A glutamate on a short helix was the most distinctive residue of the site, a negative charge beside a patch of leucine and valine side chains. The target was the acyl carrier protein of Photorhabdus luminescens, and the binder was a nanobody of 126 residues. All structures and binding effects described here were computed, and none was measured.

Target sequence: MNQLEIVARESLVASLTISITAQAISLQENMSDAYGLTSLNKVLFITSLCNKMKIDLSRFTEDDLENMRTLGNVIDILSAHAAT

Starting nanobody: QVQLQESGGGLVAAGGSLRLSCAASGNVSSIFRTGWYRQAPGKERELVASILFVGIRGYADSVKGRFTISRDNAKNTVYLAMASLKPEDTAVYYCAAITDFEGRPPRHWREDPDYWGQGTQVTVSS

Modelled complex:
């Protein structure tokens, strides 16, 4: 498991109000539906994750955030931005 | 409650520039997203540009590269810098805000705004 996935799982768990382990997070489930991630907490989650991974938040668009429905989506989108 | 006040509209020659301002007051800490919309005569209102409270931005394809949205947090003001203006940009421009309060379902970025300004006319002459 690469560092981005590890930090992403931990950051998501820290942004949720339910009790769940990082290992129990599904990469394929909608984060709002499965885990109750609010729109505000999603933005805060992504901001925190980008800060920890030293990814420039200003490179994202609203379309990128729209496509971050699952944790797998988040990892894929951040990986694409980090590579450039 | 949030109040939005637009300013900076006017008449400008094609190829020119304008900067619109949207000053927010009231419960400004609840604003999740501020957007600029425009409505030309006989057309539906369309989103032109948007900014989330953390600074992530969005633009319509028709204005990308010509318009820039920005925010001054100290003044609670969002700006739309419009360059290389075309007659097709002629419209009433509205500032609008989406708020995010506890107990609401997650909001889609493109849901209808909760609060609207009164609008400011931009006219681009050929």
């Amino acid at each position: 498991m690469n560092q981005l996935e590890i930090v992403a799982r931990e950051s998501l768990v820290a942004s949720l109000t339910i009790s769940i382990t990082a290992q129990a997070i599904s990469l394929q489930e909608n984060m709002s539906d499965a885990y109750g991630l609010t729109s505000l907490n999603k933005v805060l989650f992504i901001t925190s994750l980008c800060n920890k991974m030293k990814i420039d938040l200003s490179r994202f668009t609203e379309d990128d955030l729209e496509n971050m429905r699952t944790l797998g989506n988040v990892i894929d989108i951040l990986s694409a931005h980090a590579a450039t | 409650q949030v109040q939005l006040q637009e300013s900076g509209g006017g008449l400008v020659a094609a190829g020119g520039s304008l900067r619109l301002s949207c000053a927010a007051s009231g419960n400004v800490s609840s604003i999740f997203r501020t957007g600029w919309y425009r409505q030309a005569p006989g057309k539906e209102r369309e989103l032109v540009a948007s900014i989330l409270f953390v600074g992530i931005r969005g633009y319509a394809d028709s204005v990308k590269g010509r318009f820039t949205i920005s925010r001054d947090n100290a003044k609670n003001t969002v700006y739309l810098a419009m360059a290389s203006l075309k007659p097709e940009d002629t419209a009433v421009y509205y500032c609008a805000a989406i708020t995010d309060f506890e107990g609401r379902p997650p909001r889609h970025w493109r849901e209808d705004p909760d609060y609207w300004g009164q609008g400011t006319q931009v006219t681009v002459s050929s």

Residues are numbered sequentially along each chain, without an antibody scheme. In the starting model, the nanobody's R33, S50, L52, R57 and W109 surrounded that glutamate, target E62. Its F32, F53 and V54 lay against the hydrophobic patch around target V43, and its R110 paired with target D63. Every swap was made in the nanobody and compared with the baseline, the best design up to that point.

## Design 1: position 58

G58→A, in CDR2, ranked far lower. The glycine had only grazed target E62, yet with alanine no reliable pose emerged. There may have been no room for a methyl group, or the backbone may have needed glycine's flexibility.

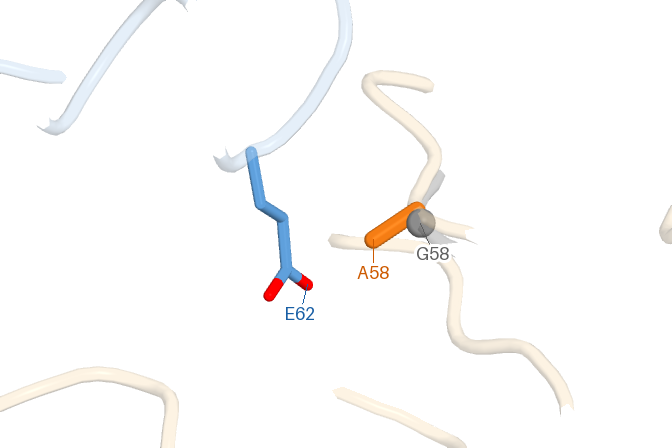
G58→A near target E62, with the old side chain in gray, the new one in orange and the target in blue. Here and below, any dashes link polar atoms that lie close in one sampled model; the text goes by what most predictions agree on, which may be fewer bonds.

## Design 2: positions 52 and 56

Together, L52→I and I56→L in CDR2 were predicted to weaken binding. I52 stayed against target E62 and also reached V43. L56 kept target L57 and F60 but lost T61, E62 and L65. Moving the side-chain branch outward may have spoiled that fit, although neither swap was tested alone.

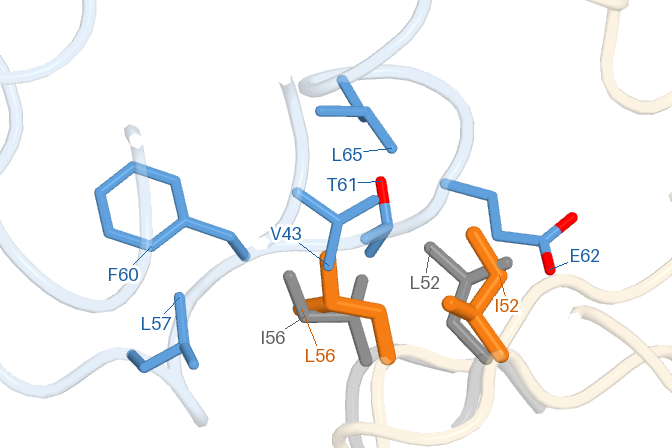
L52→I and I56→L with target V43, L57, F60, T61, E62 and L65.

## Design 3: positions 56 and 101

I56→V, combined with F101→W in CDR3, ranked higher and became the baseline. Valine, branched near the backbone like isoleucine, retained target L57, T61, E62 and L65 while giving up F60. Neither aromatic residue at 101 touched the target consistently, so the contacts did not explain the gain.

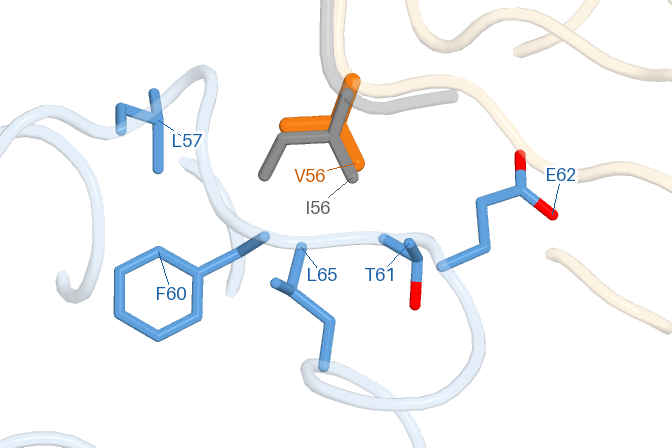
I56→V among target L57, F60, T61, E62 and L65.

## Design 4: position 52

With L52→P, predicted binding was much weaker. Leucine had rested against target E62, whereas the proline variant could not be placed with confidence. Proline lacks a backbone NH and may have distorted the strand leading into CDR2.

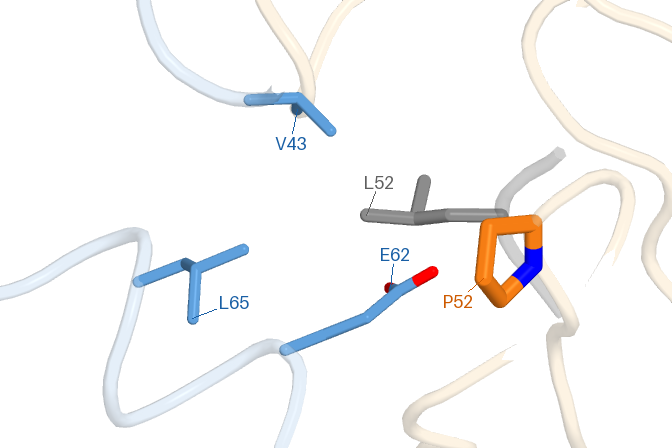
L52→P laid onto the earlier pose, near target V43, E62 and L65.

## Design 5: position 33

R33→Y, in CDR1, fell far down the ranking. Arginine had both lain against target E62 and formed a salt bridge with it. Tyrosine offered no positive charge, a likely reason why no convincing pose remained.

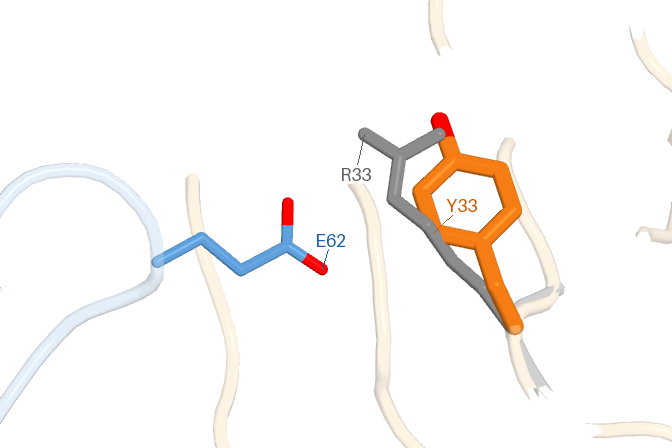
R33→Y laid onto the earlier pose, beside target E62.

## Design 6: positions 32 and 107

The pair F32→V and R107→S was predicted to bind more tightly and was carried forward. In CDR1, valine gave up the phenylalanine's contacts with target S39 and V43. In CDR3, position 107 lost a backbone hydrogen bond to target S39 and merely brushed E66.

Meanwhile, the nanobody's W101 settled onto target S39 and V43. Shrinking residue 32 plausibly made room for the tryptophan, but the contributions of the two swaps could not be separated.

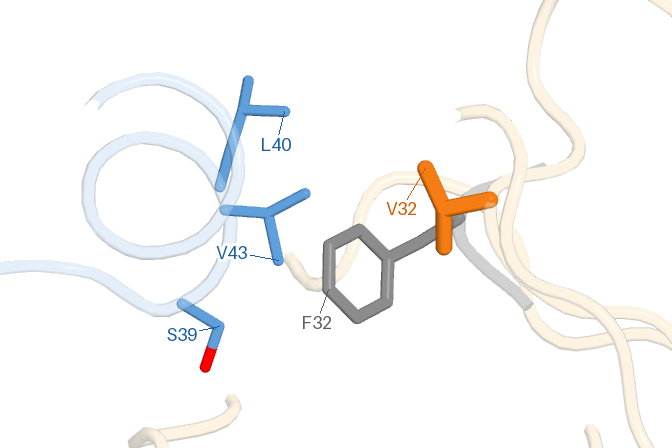
F32→V facing target S39, L40 and V43.

## Design 7: position 106

P106→L, in CDR3, ranked well below the baseline. Proline had fitted against target S32, T38, S39 and K42, of which leucine kept only S39 and K42. The nanobody's R33 also stopped packing against target E62. The rigid ring may have held the loop in a shape that supported the wider interface.

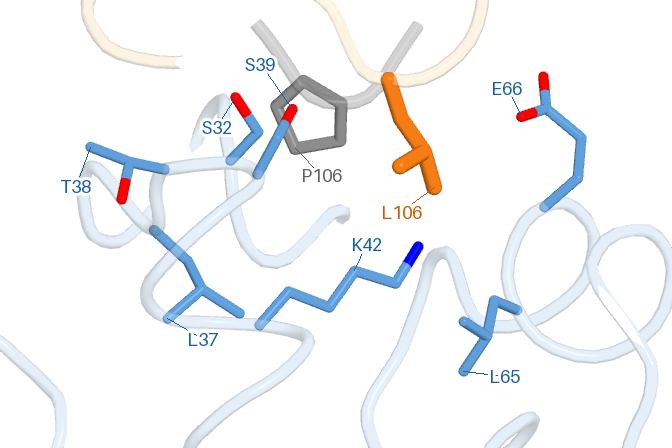
P106→L near target S32, T38, S39 and K42.

## Design 8: positions 33 and 56

A large drop in predicted binding followed R33→I with V56→I, and the pose became uncertain. Isoleucine at 56 had been accommodated in the starting design. Suspicion therefore fell mainly on position 33, where the salt bridge to target E62 was no longer possible.

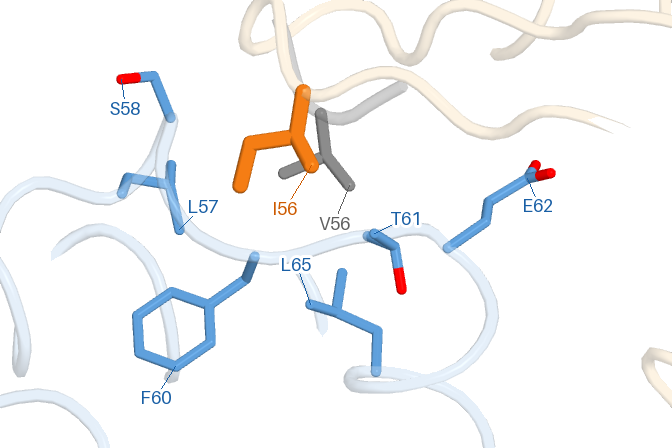
V56→I laid onto the earlier pose, near target L57, F60, T61, E62 and L65.

## Design 9: position 107

S107→D was predicted to bind far more weakly. Serine had lightly touched target E66, whereas aspartate skimmed S39, and the nanobody's R33 lost its packing against target E62. The acidic surface formed by target E62, D63 and E66 may have repelled the added negative charge.

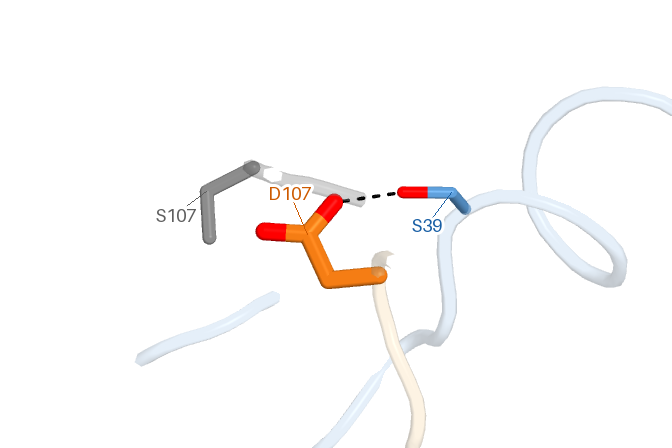
S107→D near target S39, with the old binder laid onto the new pose.

## Design 10: positions 105 and 106

P105→R together with P106→L ranked much lower. Position 105 kept its backbone hydrogen bond to target S39. L106 added another and touched target S39 and L65, but lost S32, T38 and K42. The nanobody's W101 also came away from target S39, L40 and V43, suggesting that CDR3 had rearranged without its two prolines.

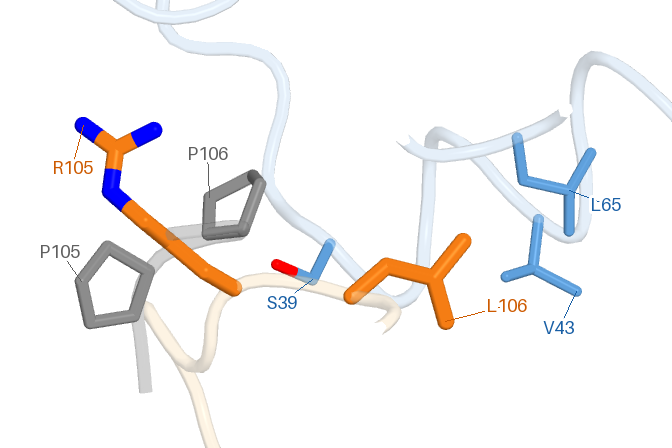
P105→R and P106→L near target S39, V43 and L65, with the old binder laid onto the new pose.

## Design 11: position 56

For V56→F, the prediction was much weaker binding. Valine had nestled among target L57, T61, E62 and L65, but phenylalanine yielded no dependable pose. The ring was probably too bulky for this hollow.

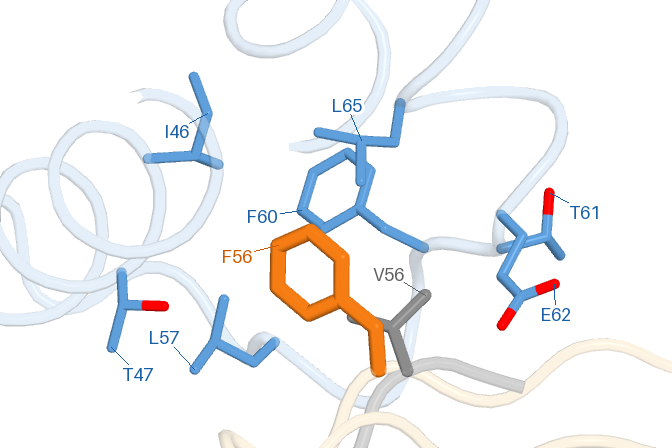
V56→F amid target T47, L57, F60, T61, E62 and L65.

## Design 12: positions 50 and 107

Combining S50→R with S107→G lowered the ranking sharply and left the binding mode unresolved. Serine 50 had hydrogen-bonded to target E62, while serine 107 had scarcely reached target E66. Despite its complementary charge, arginine may have overcrowded the surroundings of E62; the glycine could also have loosened CDR3.

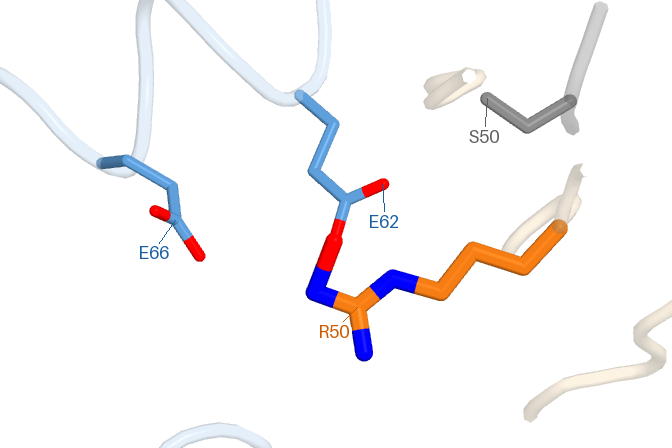
S50→R near target E62 and E66.

## Design 13: position 103

G103→N, in CDR3, ranked higher and became the new baseline. Neither residue made a lasting contact with the target, and the nanobody's W109 actually lost contact with target L65. Asparagine might have restricted the loop's flexibility, but the contacts offered no explanation.

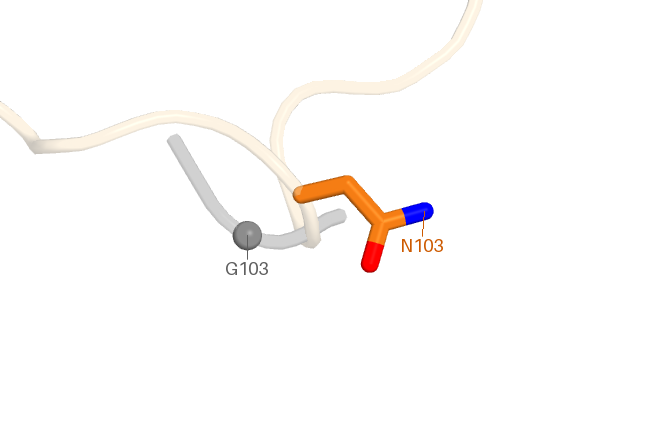
G103→N, with no target residue close enough to be drawn.

## Design 14: position 56

V56→P greatly weakened predicted binding. Proline kept target L57, T61 and L65 and exchanged E62 for F60. Nearby, the nanobody's F53 lost target L40 and L44, while its R104 gained a backbone hydrogen bond to target S39. A change in CDR2 shape probably cost more in hydrophobic packing than that bond returned.

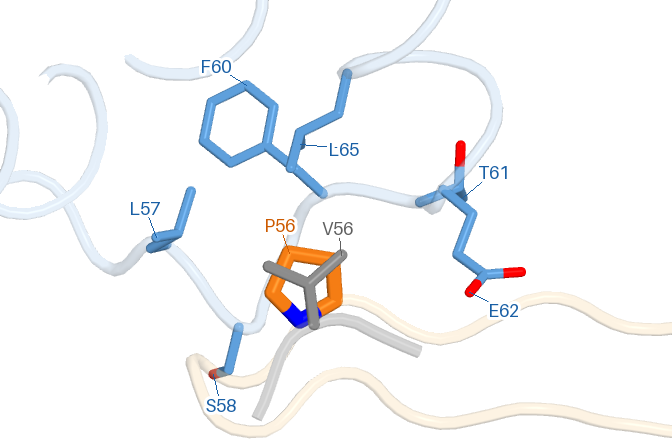
V56→P among target L57, F60, T61, E62 and L65.

## Design 15: positions 33 and 58

The design carrying R33→G and G58→D ranked far lower. It had no trustworthy pose, and either swap could have been responsible. One removed the salt bridge to target E62, and the other put a negative charge beside that glutamate, where even alanine had been poorly tolerated.

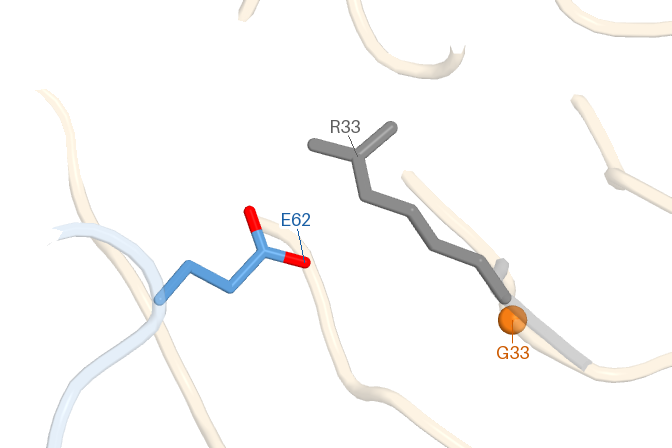
R33→G laid onto the earlier pose, opposite target E62.

## Design 16: position 101

Restoring the original residue with W101→F made predicted binding much weaker. Tryptophan had spanned target S39, L40 and V43, whereas phenylalanine reached only S39 and L40. This isolated the value of tryptophan in the current baseline, where its larger ring system presumably covered surface once occupied by the nanobody's F32.

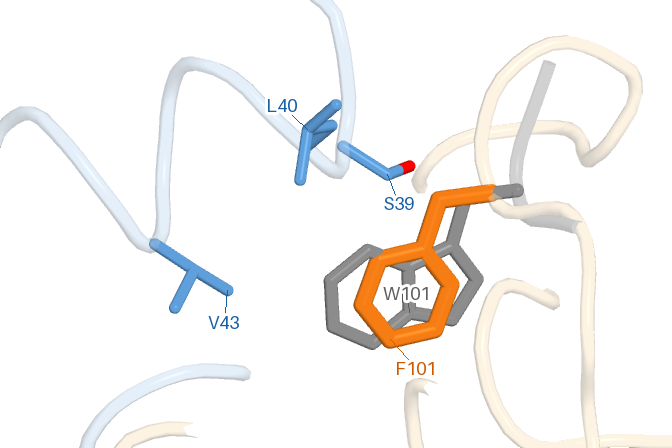
W101→F against target S39, L40 and V43.

## Design 17: positions 56 and 57

V56→T with R57→K ranked far below the baseline, and the nanobody adopted a different pose. Threonine hydrogen-bonded to the backbone of target S58 and F60 and packed against F60, abandoning all of valine's contacts. Position 57 lost its backbone-to-backbone hydrogen bond with target E62. The polar hydroxyl may have drawn the loop out of place, although a role for lysine could not be excluded.

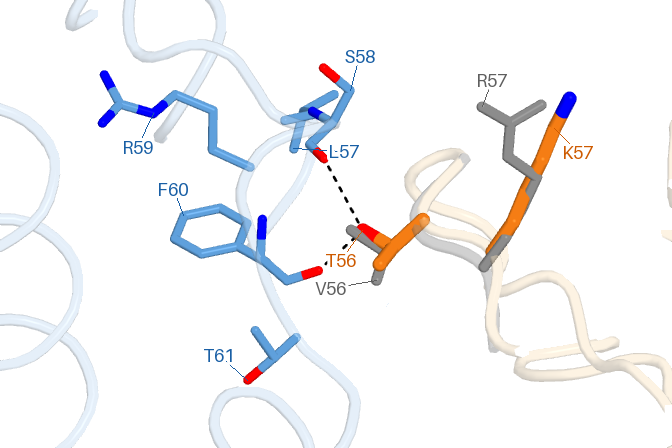
V56→T and R57→K near target L57, S58, R59, F60 and T61, with the old binder laid onto the new pose.

## Design 18: positions 58 and 101

G58→A paired with W101→Y was predicted to bind much more weakly. No confident model showed whether tyrosine could cover target S39, L40 and V43 as tryptophan had. Alanine 58 alone had already undermined the pose near target E62, so little could be concluded about tyrosine.

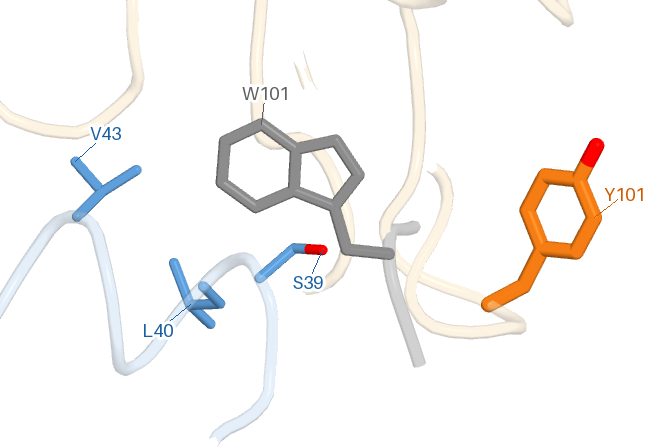
W101→Y beside target S39, L40 and V43.

## What the predictions favored

Design 13 was the best overall, carrying F32→V, I56→V, F101→W, G103→N and R107→S. It ranked far higher than the starting nanobody, and its interface was predicted with confidence.

Final nanobody: QVQLQESGGGLVAAGGSLRLSCAASGNVSSIVRTGWYRQAPGKERELVASILFVGVRGYADSVKGRFTISRDNAKNTVYLAMASLKPEDTAVYYCAAITDWENRPPSHWREDPDYWGQGTQVTVSS

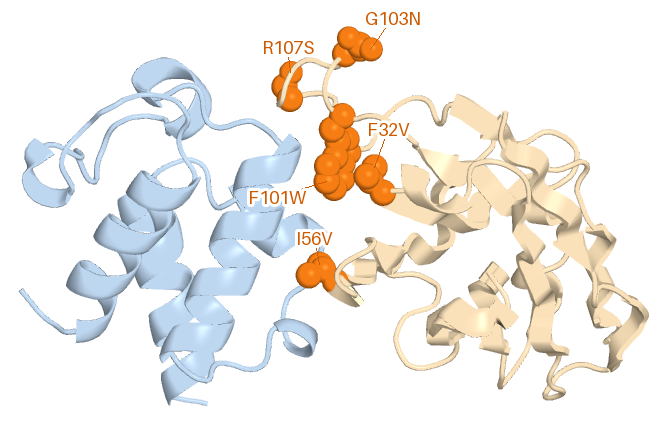
The final complex, with the target in pale blue, the binder in pale orange and the changed side chains as orange spheres.

The predictions favored a close polar fit around target E62. The nanobody supplied a salt bridge from R33, a hydrogen bond from the small S50, a backbone hydrogen bond from R57, and packing from L52 and W109. Its R110 paired with target E62 and D63, and its W109 hydrogen-bonded to target E66.

Beside this acidic region, the models favored hydrophobic side chains matched to the available space. Target S39, L40 and V43 suited a broad tryptophan at 101, accompanied by a small residue at 32, while the nanobody's F53 covered target L40, V43 and L44. The hollow formed by target L57, T61, E62 and L65 suited a compact, nonpolar, beta-branched residue at 56. Glycine at 58, proline at 106 and asparagine at 103 were also preferred, possibly for their effects on backbone shape.

The changes to avoid, according to the predictions, were replacing R33, placing proline at 52 or 56, putting an aromatic ring at 56, and adding negative charge at 107. Arginine at 50 and threonine at 56 also appeared unfavorable, though each was tested only alongside another swap.